The target is a SAM domain-containing protein from Pleosporales.

Target sequence: MSFRALPQSADRKTLFAKLGLNDQVHRLMLEEAARSRDRLSIDPQNLTPHAKSNARVAQPYKWDQLSEMAKYSAQKDLAKYASEYTKPYYEQGWWTNGDNEENWVARWYLWHSFRYRDNRDNRGQVCE

Starting nanobody, numbered sequentially along the chain: QVQLQQSGGGLVQAGGSLRLSCAASGRTANRISVGWFRQAPGKEREFVGGISLRTSFTTYADSVRGRFTISRDDAKATVYLQMNSLKPEDTAVYYCATGRFGLYGRREEGFDIWGQGTQVTVSS

In silico complex, binder last:
Amino acid sequence: MSFRALPQSADRKTLFAKLGLNDQVHRLMLEEAARSRDRLSIDPQNLTPHAKSNARVAQPYKWDQLSEMAKYSAQKDLAKYASEYTKPYYEQGWWTNGDNEENWVARWYLWHSFRYRDNRDNRGQVCE
Amino acid sequence: QVQLQQSGGGLVQAGGSLRLSCAASGRTANRISVGWFRQAPGKEREFVGGISLRTSFTTYADSVRGRFTISRDDAKATVYLQMNSLKPEDTAVYYCATGRFGLYGRREEGFDIWGQGTQVTVSS
Repeated sequence: MSFRALPQSADRKTLFAKLGLNDQVHRLMLEEAARSRDRLSIDPQNLTPHAKSNARVAQPYKWDQLSEMAKYSAQKDLAKYASEYTKPYYEQGWWTNGDNEENWVARWYLWHSFRYRDNRDNRGQVCE
Repeated sequence: QVQLQQSGGGLVQAGGSLRLSCAASGRTANRISVGWFRQAPGKEREFVGGISLRTSFTTYADSVRGRFTISRDDAKATVYLQMNSLKPEDTAVYYCATGRFGLYGRREEGFDIWGQGTQVTVSS
């Protein structure tokens, strides 16, 4: 298996295989990520400049409205303050691409937390 | 580019202790982890333990857990492997390595820069 960061869009099966996850730990990580999502989604300082200038943008903010700086900071905090049960899995996620330090495990859970919230809020839309 | 210089090996009696050092020089900004590996003659290189440079999280192979400890000194850009209660089966060439990834699966493929190796010999 290639030693690479998974993209945030990787499916659950690929994530589990790469990290050695089970359902119990996965649920704990989802809970941690949901709390991080909620904090990230309410602070207007986390918005992109474009989103800040748009009067129609409202809380809770969507993933594409948030700056990469805010997303990176949230990923770092999620991994840093993870519980004893989830921390070993987040520790597998640290990497550098060029000058940037990122955590692809934390990013996966954070992005999917937004996706879950936003798809559940869209009545009549089939979840993908 | 980063370079790793190892030191601290040698001959020791069973039950004794050694501390290995792994000093980094050059560009270290993109280094995420340090792993320790060892290779006995005629055997595959195996993971001993590692430390996250991001969080100081450590992990160890079962065969050394409780006997070996990894620590770091940021001012000296050095990672240490403290080896206590040494056994003859710990005899090997020990390598430190650093990578751009976390301690994924304790696998050497996550480490792209390696130290030169240090012999540790434990006599009965």

All structures and binding effects here are computed, and none is measured.

Variant 1 changes the binder's Ser52 to Ala in CDR2, with Arg100 to Asn and Tyr104 to Phe in CDR3. The predicted outcome, compared with the starting design, is a loss. The mutations remove two hydroxyls and a positive charge, but neither design has a reliable placement on the target, so no particular contact explains the result.

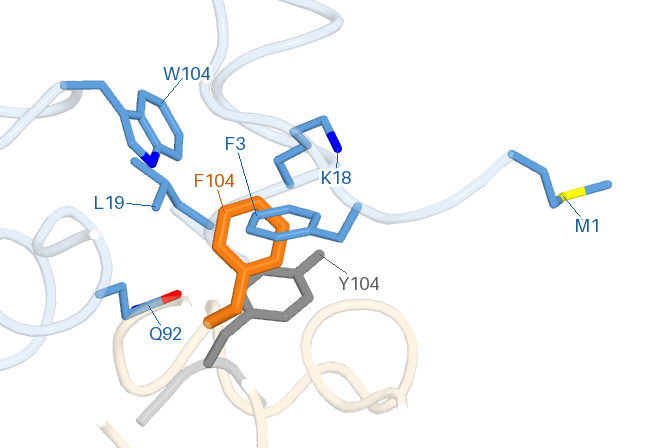
Binder Tyr104 to Phe, with the old side chain in gray, the new one in orange and target residues including Phe3, Lys18 and Gln92 in blue. Here and below, any dashes link polar atoms that lie close in one sampled model; a bond that most other predictions lack is treated as absent in the text.

Variant 2 takes Asn30 to Gln in CDR1, and Phe101 to Trp, Leu103 to Phe and Gly110 to Asp in CDR3. The nanobody is predicted to end up binding worse than the start. CDR3 gains aromatic bulk and a negative charge, yet how it would meet the target remains unclear.

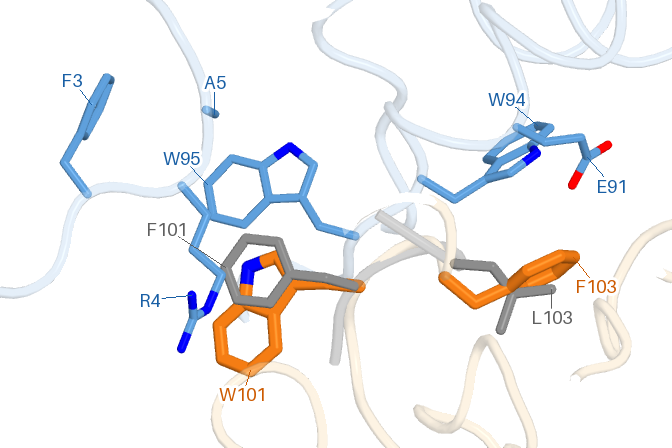
Binder Phe101 to Trp and Leu103 to Phe, near target Phe3, Glu91, Trp94 and Trp95.

Variant 3 is Tyr104 to Phe alone. Its computed affinity roughly equals that of the start, and its placement is still uncertain. The hydroxyl seems to matter little here, which suggests that the loss in variant 1 involves the other two mutations.

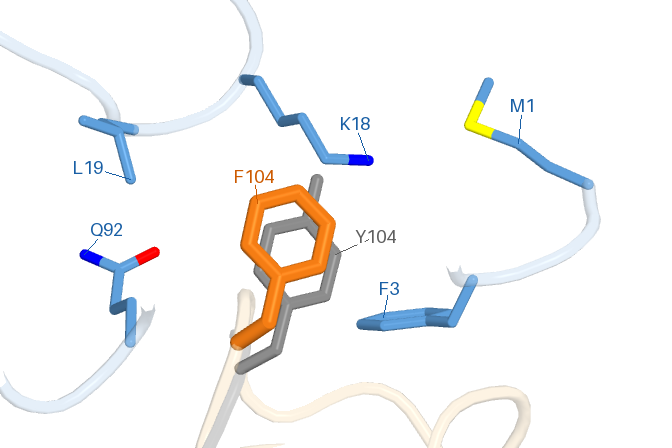
Binder Tyr104 to Phe, with target Met1, Phe3, Lys18, Leu19 and Gln92.

With Ile32 to Glu, Ser52 to Ala, Gly105 to Leu and Arg107 to Leu installed, variant 4 is expected to be a poorer binder than the start. A hydrophobic CDR1 residue becomes acidic, while CDR3 trades a flexible glycine and a positive charge for leucines. No dependable complex emerges to separate these effects.

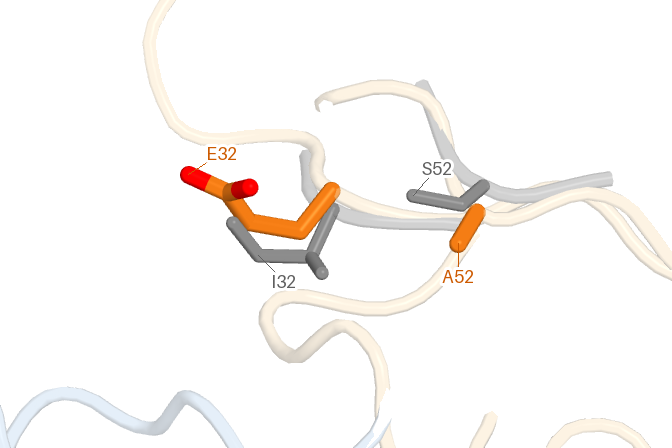
Binder Ile32 to Glu and Ser52 to Ala, with the old binder superimposed on the new pose.

Variant 5 combines Ile32 to Tyr, Ser52 to Asn, Tyr104 to Val and Gly110 to Asn. Against the start, the modelled result is a loss of binding. CDR1 gains an aromatic ring as CDR3 gives one up, but there are no trustworthy contacts to interpret.

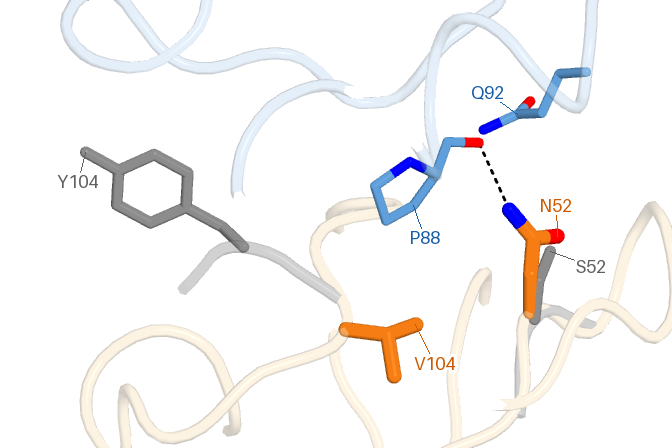
Binder Tyr104 to Val and Ser52 to Asn, with target Pro88 and Gln92 and the old binder overlaid on the new pose.

As for variant 6, with Arg100 to Gln, Leu103 to Ser and Glu109 to Met, predicted binding ends up weaker than at the start. CDR3 loses two charges and exchanges a leucine for a small polar residue. The binding mode stays unresolved, as does the cause.

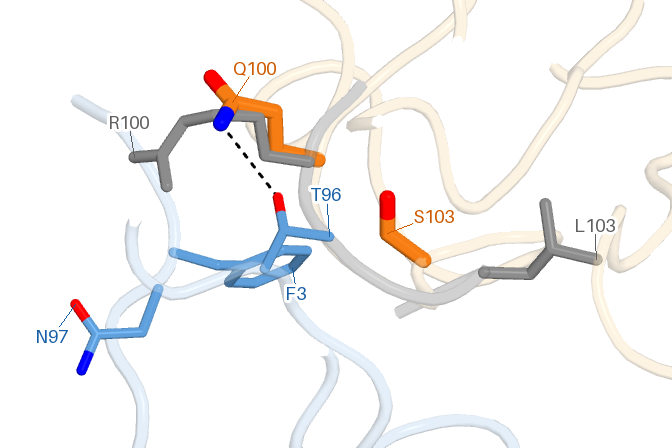
Binder Arg100 to Gln and Leu103 to Ser, with target Phe3, Thr96 and Asn97.

Variant 7 carries Ile32 to Leu, Phe101 to Gly, Tyr104 to Phe and Gly110 to Asp. Its computed affinity trails that of the start. The sharpest chemical changes are the ring removed at 101 and the acid added at 110, though without a settled pose neither can be blamed.

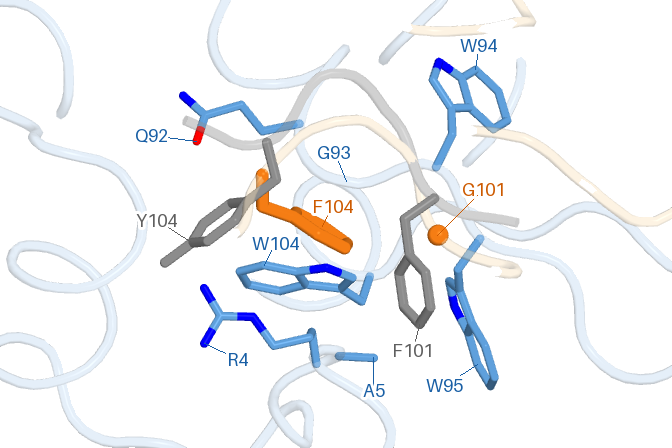
Binder Tyr104 to Phe and Phe101 to Gly, near target Arg4, Gln92, Trp94 and Trp95.

With Ser52 to Tyr, Gly102 to Met, Tyr104 to Thr and Gly110 to Leu in place, variant 8 is predicted to be inferior to the start. Replacing two glycines with bulky residues may restrict the shapes CDR3 can take, but the complex is too uncertain to confirm this.

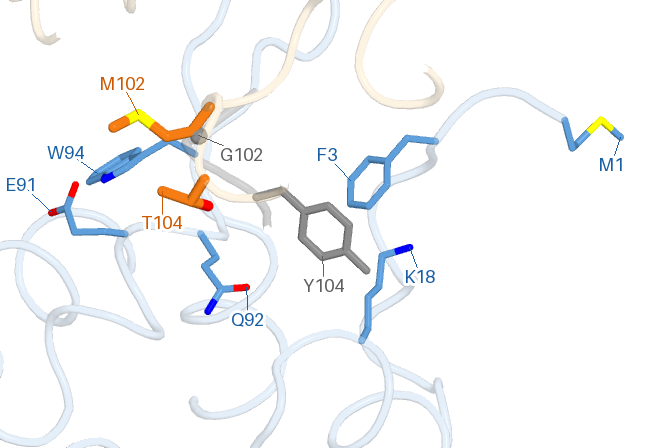
Binder Tyr104 to Thr and Gly102 to Met, near target Phe3, Lys18, Gln92 and Trp94.

Variant 9 changes Asn30 to Ser and Ile32 to Val in CDR1, and Phe57 to Leu in CDR2. The computed outcome is a loss relative to the start, which remains the best design so far. All three side chains shrink, and no well-defined interface appears to explain the effect.

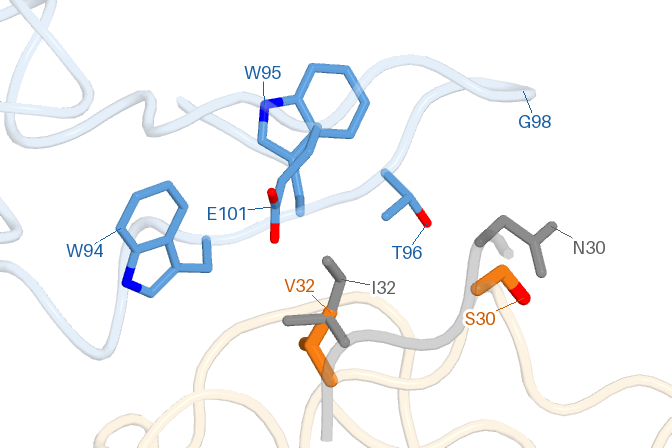
Binder Ile32 to Val and Asn30 to Ser, near target Trp94, Trp95, Thr96 and Glu101.

Variant 10 brings Ile32 to Phe, Ser52 to Gly and Tyr104 to Trp. The nanobody is predicted to bind better than the start, and it now adopts a well-defined pose. Its Phe32 rests against Trp94, Trp95 and Glu101 on the target's strands. The binder's Trp104 lies against target Phe3, Lys18 and Gln92, while Gly52 only grazes target Glu91.

Broad rings plausibly suit both patches, which offer aromatic surfaces and the nonpolar stems of long polar side chains. The mutations arrive together, so none can take sole credit. All three are carried forward.

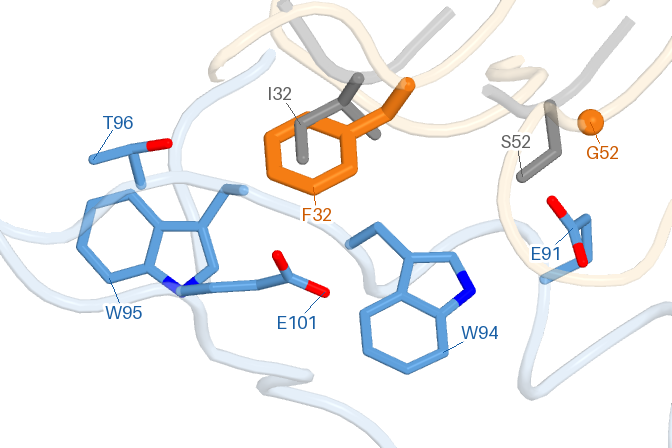
Binder Ile32 to Phe and Ser52 to Gly, with target Glu91, Trp94, Trp95, Thr96 and Glu101.

Variant 11 adds Phe57 to Tyr in CDR2. Its predicted affinity exceeds that of variant 10. Both rings sit against Pro88 and Glu91 on a target helix, so the contacts do not explain the gain. The hydroxyl may suit the polar surroundings while the ring keeps covering the proline, although no new hydrogen bond appears. Tyr57 is kept, making this the best design so far.

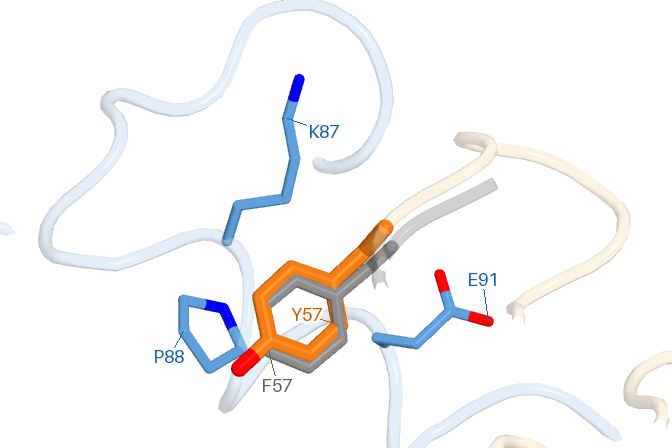
Binder Phe57 to Tyr, with target Lys87, Pro88 and Glu91.

With Gly52 to Ser restoring the original residue, variant 12 is expected to be a weaker binder than variant 11. Where glycine only brushes target Glu91, serine forms a hydrogen bond to it, and the binder's Thr55 also gains packing against that glutamate.

An added hydrogen bond need not be a net benefit. It may fail to repay the cost of stripping water from the carboxylate, or glycine may allow a more comfortable CDR2 backbone. A preference for glycine is also compatible with the earlier losses involving Ala, Asn and Tyr here, though those include other mutations. Gly52 stays.

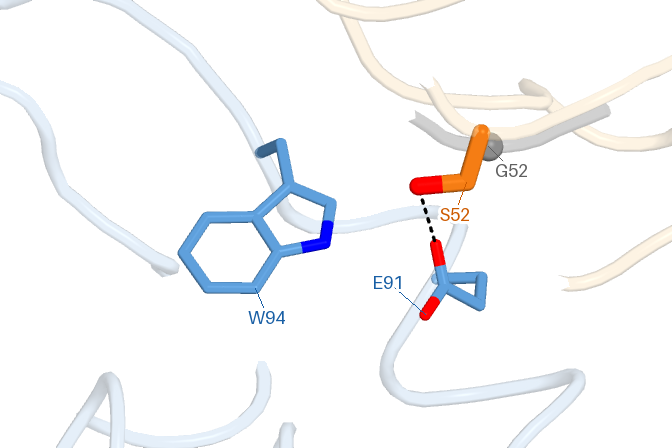
Binder Gly52 to Ser, with target Glu91 and Trp94.

Variant 13 makes Phe32 to Pro, Leu53 to Ala, Tyr57 to Glu and Arg107 to Tyr. Compared with variant 11, the predicted outcome is a large loss, and the binder no longer has a clear placement. Before mutation, Phe32 covers target Trp94, Trp95 and Glu101, Tyr57 meets target Pro88 and Glu91, Leu53 skims Glu91, and Arg107 leans on target Phe3. Removing two interface rings and placing an acid beside Glu91 could each be costly, but their shares are unknown.

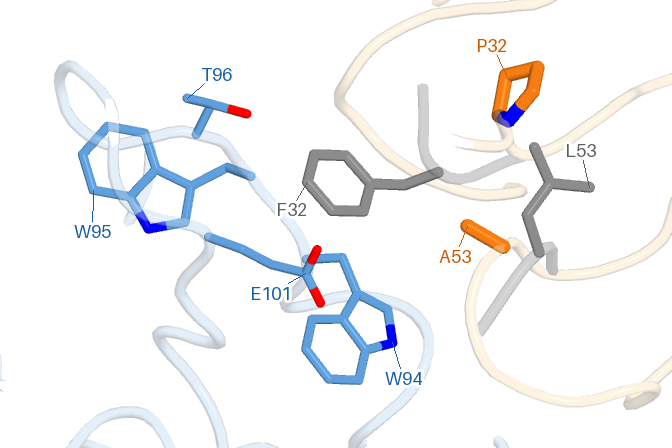
Binder Phe32 to Pro and Leu53 to Ala, overlaid on the earlier design's pose with target Trp94, Trp95, Thr96 and Glu101.

Variant 14 has Phe32 to Met, Tyr57 to Leu, Arg100 to Tyr and Gly110 to Tyr. It ends up with far worse modelled binding than variant 11 and no reliable pose. Methionine and leucine are hydrophobic but lack the flat faces that lie on the target's tryptophans and Pro88, so hydrophobicity alone may not suffice. The new tyrosines could also crowd the interface, where Arg100 makes only light contact with target Trp94, Trp95 and Thr96, and Gly110 with target Phe3.

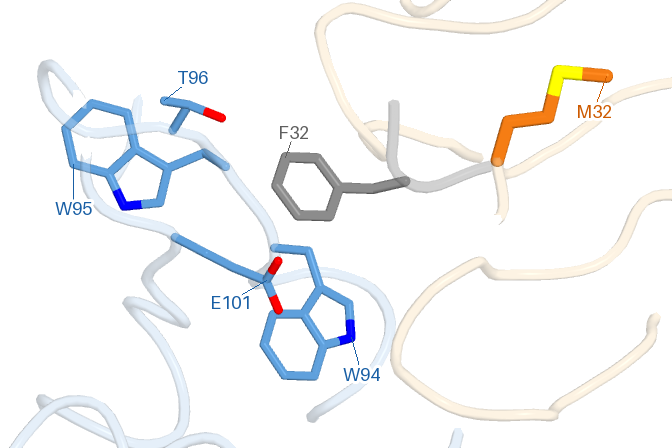
Binder Phe32 to Met, superimposed on the earlier design's pose with target Trp94, Trp95, Thr96 and Glu101.

Variant 15 combines Asn30 to Thr, Gly52 to Asn, Thr55 to Tyr and Trp104 to Thr in the binder. Its computed affinity falls far below that of variant 11, and its orientation becomes uncertain. Threonine is probably too small to span target Phe3, Lys18 and Gln92 as tryptophan does. The variant also replaces the threonine that hydrogen bonds to target Glu91, adds a side chain at 52 near that glutamate, and alters a glancing contact between Asn30 and target Thr96. Any of these could contribute.

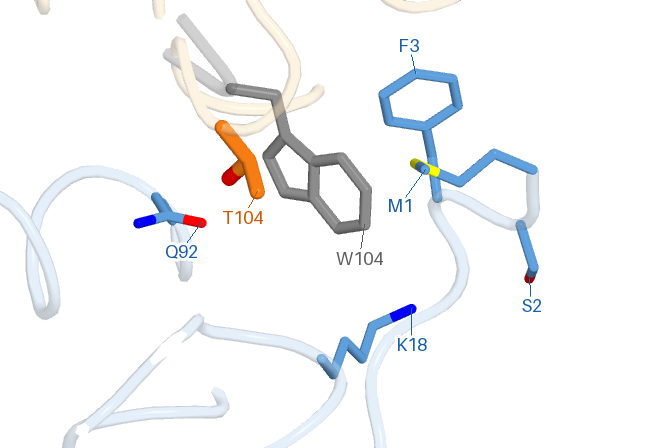
Binder Trp104 to Thr, overlaid on the earlier design's pose near target Met1, Phe3, Lys18 and Gln92.

With Asn30 to Ser, Arg100 to Pro, Phe101 to Tyr and Gly110 to Ala installed, variant 16 is predicted to be a far better binder than variant 11. Ser30 hydrogen bonds to target Thr96, which asparagine only grazes. Ala110 turns glycine's faint contact with target Phe3 into packing. Tyr101 keeps the contact with Phe3 but gives up the one with target Trp95. Pro100 lightly touches target Trp94 and Trp95, without arginine's reach to Thr96, so any benefit may come from stiffening CDR3.

Elsewhere in the binder, Thr55 gains packing against target Glu91 and Tyr57 against target Lys87, while Arg54 loses its packing against target Glu101. This suggests a small resettling of the interface, with no single mutation shown to be responsible. All four are carried forward.

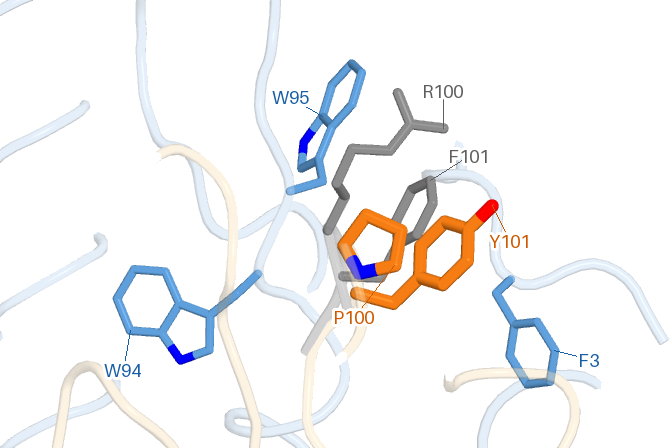
Binder Phe101 to Tyr and Arg100 to Pro, with target Phe3, Trp94 and Trp95.

Variant 17 changes only Phe111 to Tyr in CDR3. Against variant 16, the computed outcome is a large loss. Phe111 has no consistent contact with the target, yet adding a hydroxyl leaves the binder without a dependable pose. The effect is presumably indirect: the ring may support CDR3 from within the nanobody, where a polar group would fit poorly. Phe111 is retained.

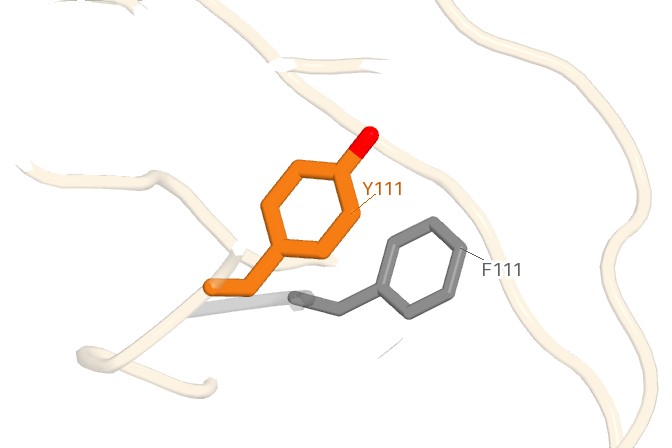
Binder Phe111 to Tyr, with no target residue near enough to be drawn.

The best design overall is variant 16, predicted to bind far better than the start. It carries Asn30 to Ser, Ile32 to Phe, Ser52 to Gly, Phe57 to Tyr, Arg100 to Pro, Phe101 to Tyr, Tyr104 to Trp and Gly110 to Ala.

Final sequence: QVQLQQSGGGLVQAGGSLRLSCAASGRTASRFSVGWFRQAPGKEREFVGGIGLRTSYTTYADSVRGRFTISRDDAKATVYLQMNSLKPEDTAVYYCATGPYGLWGRREEAFDIWGQGTQVTVSS

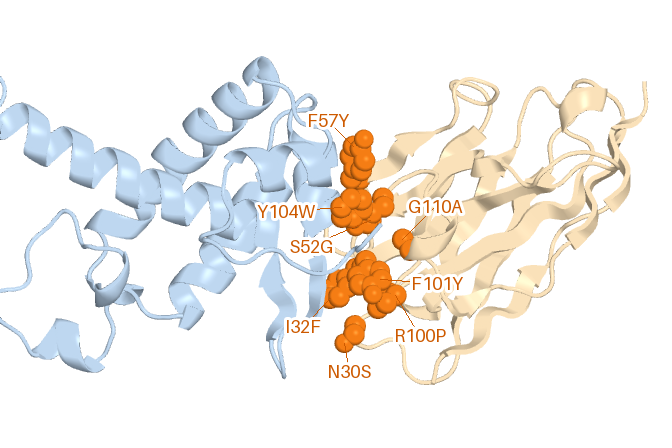
The whole final complex, with the target in pale blue, the binder in pale orange and the side chains that differ from the start as orange spheres.

For this target, the predictions favor aromatic side chains on three patches, supported by polar contacts. On the target's strands, they favor Phe at binder position 32 against Trp94, Trp95 and Glu101. Alongside it, the small Ser30 hydrogen bonds to target Thr96, and Arg54 lies against Trp94 while forming a salt bridge with Glu101. On the target's helix, they favor Tyr over Phe at binder position 57, covering Lys87, Pro88 and Glu91, with Thr55 hydrogen bonding to Glu91 and glycine at 52.

Around target Phe3, the favored design places Trp at binder position 104, where it also reaches target Met1, Lys18 and Gln92 and hydrogen bonds to the Gln92 backbone. The binder's Tyr101, Arg107, Glu109 and small Ala110 gather around Phe3 as well. Its Gly102 and Leu103 make backbone-to-backbone hydrogen bonds with target Trp94 and Glu91, respectively, so the shape of CDR3, including Pro100, is probably worth preserving.

The clearest things to avoid, each predicted to weaken binding on its own, are Ser at binder position 52 and especially Tyr at 111. Less certainly, because the evidence comes from combined mutations, the predictions also disfavor removing the rings at 32, 57 and 104 or putting bulky or acidic residues at 110.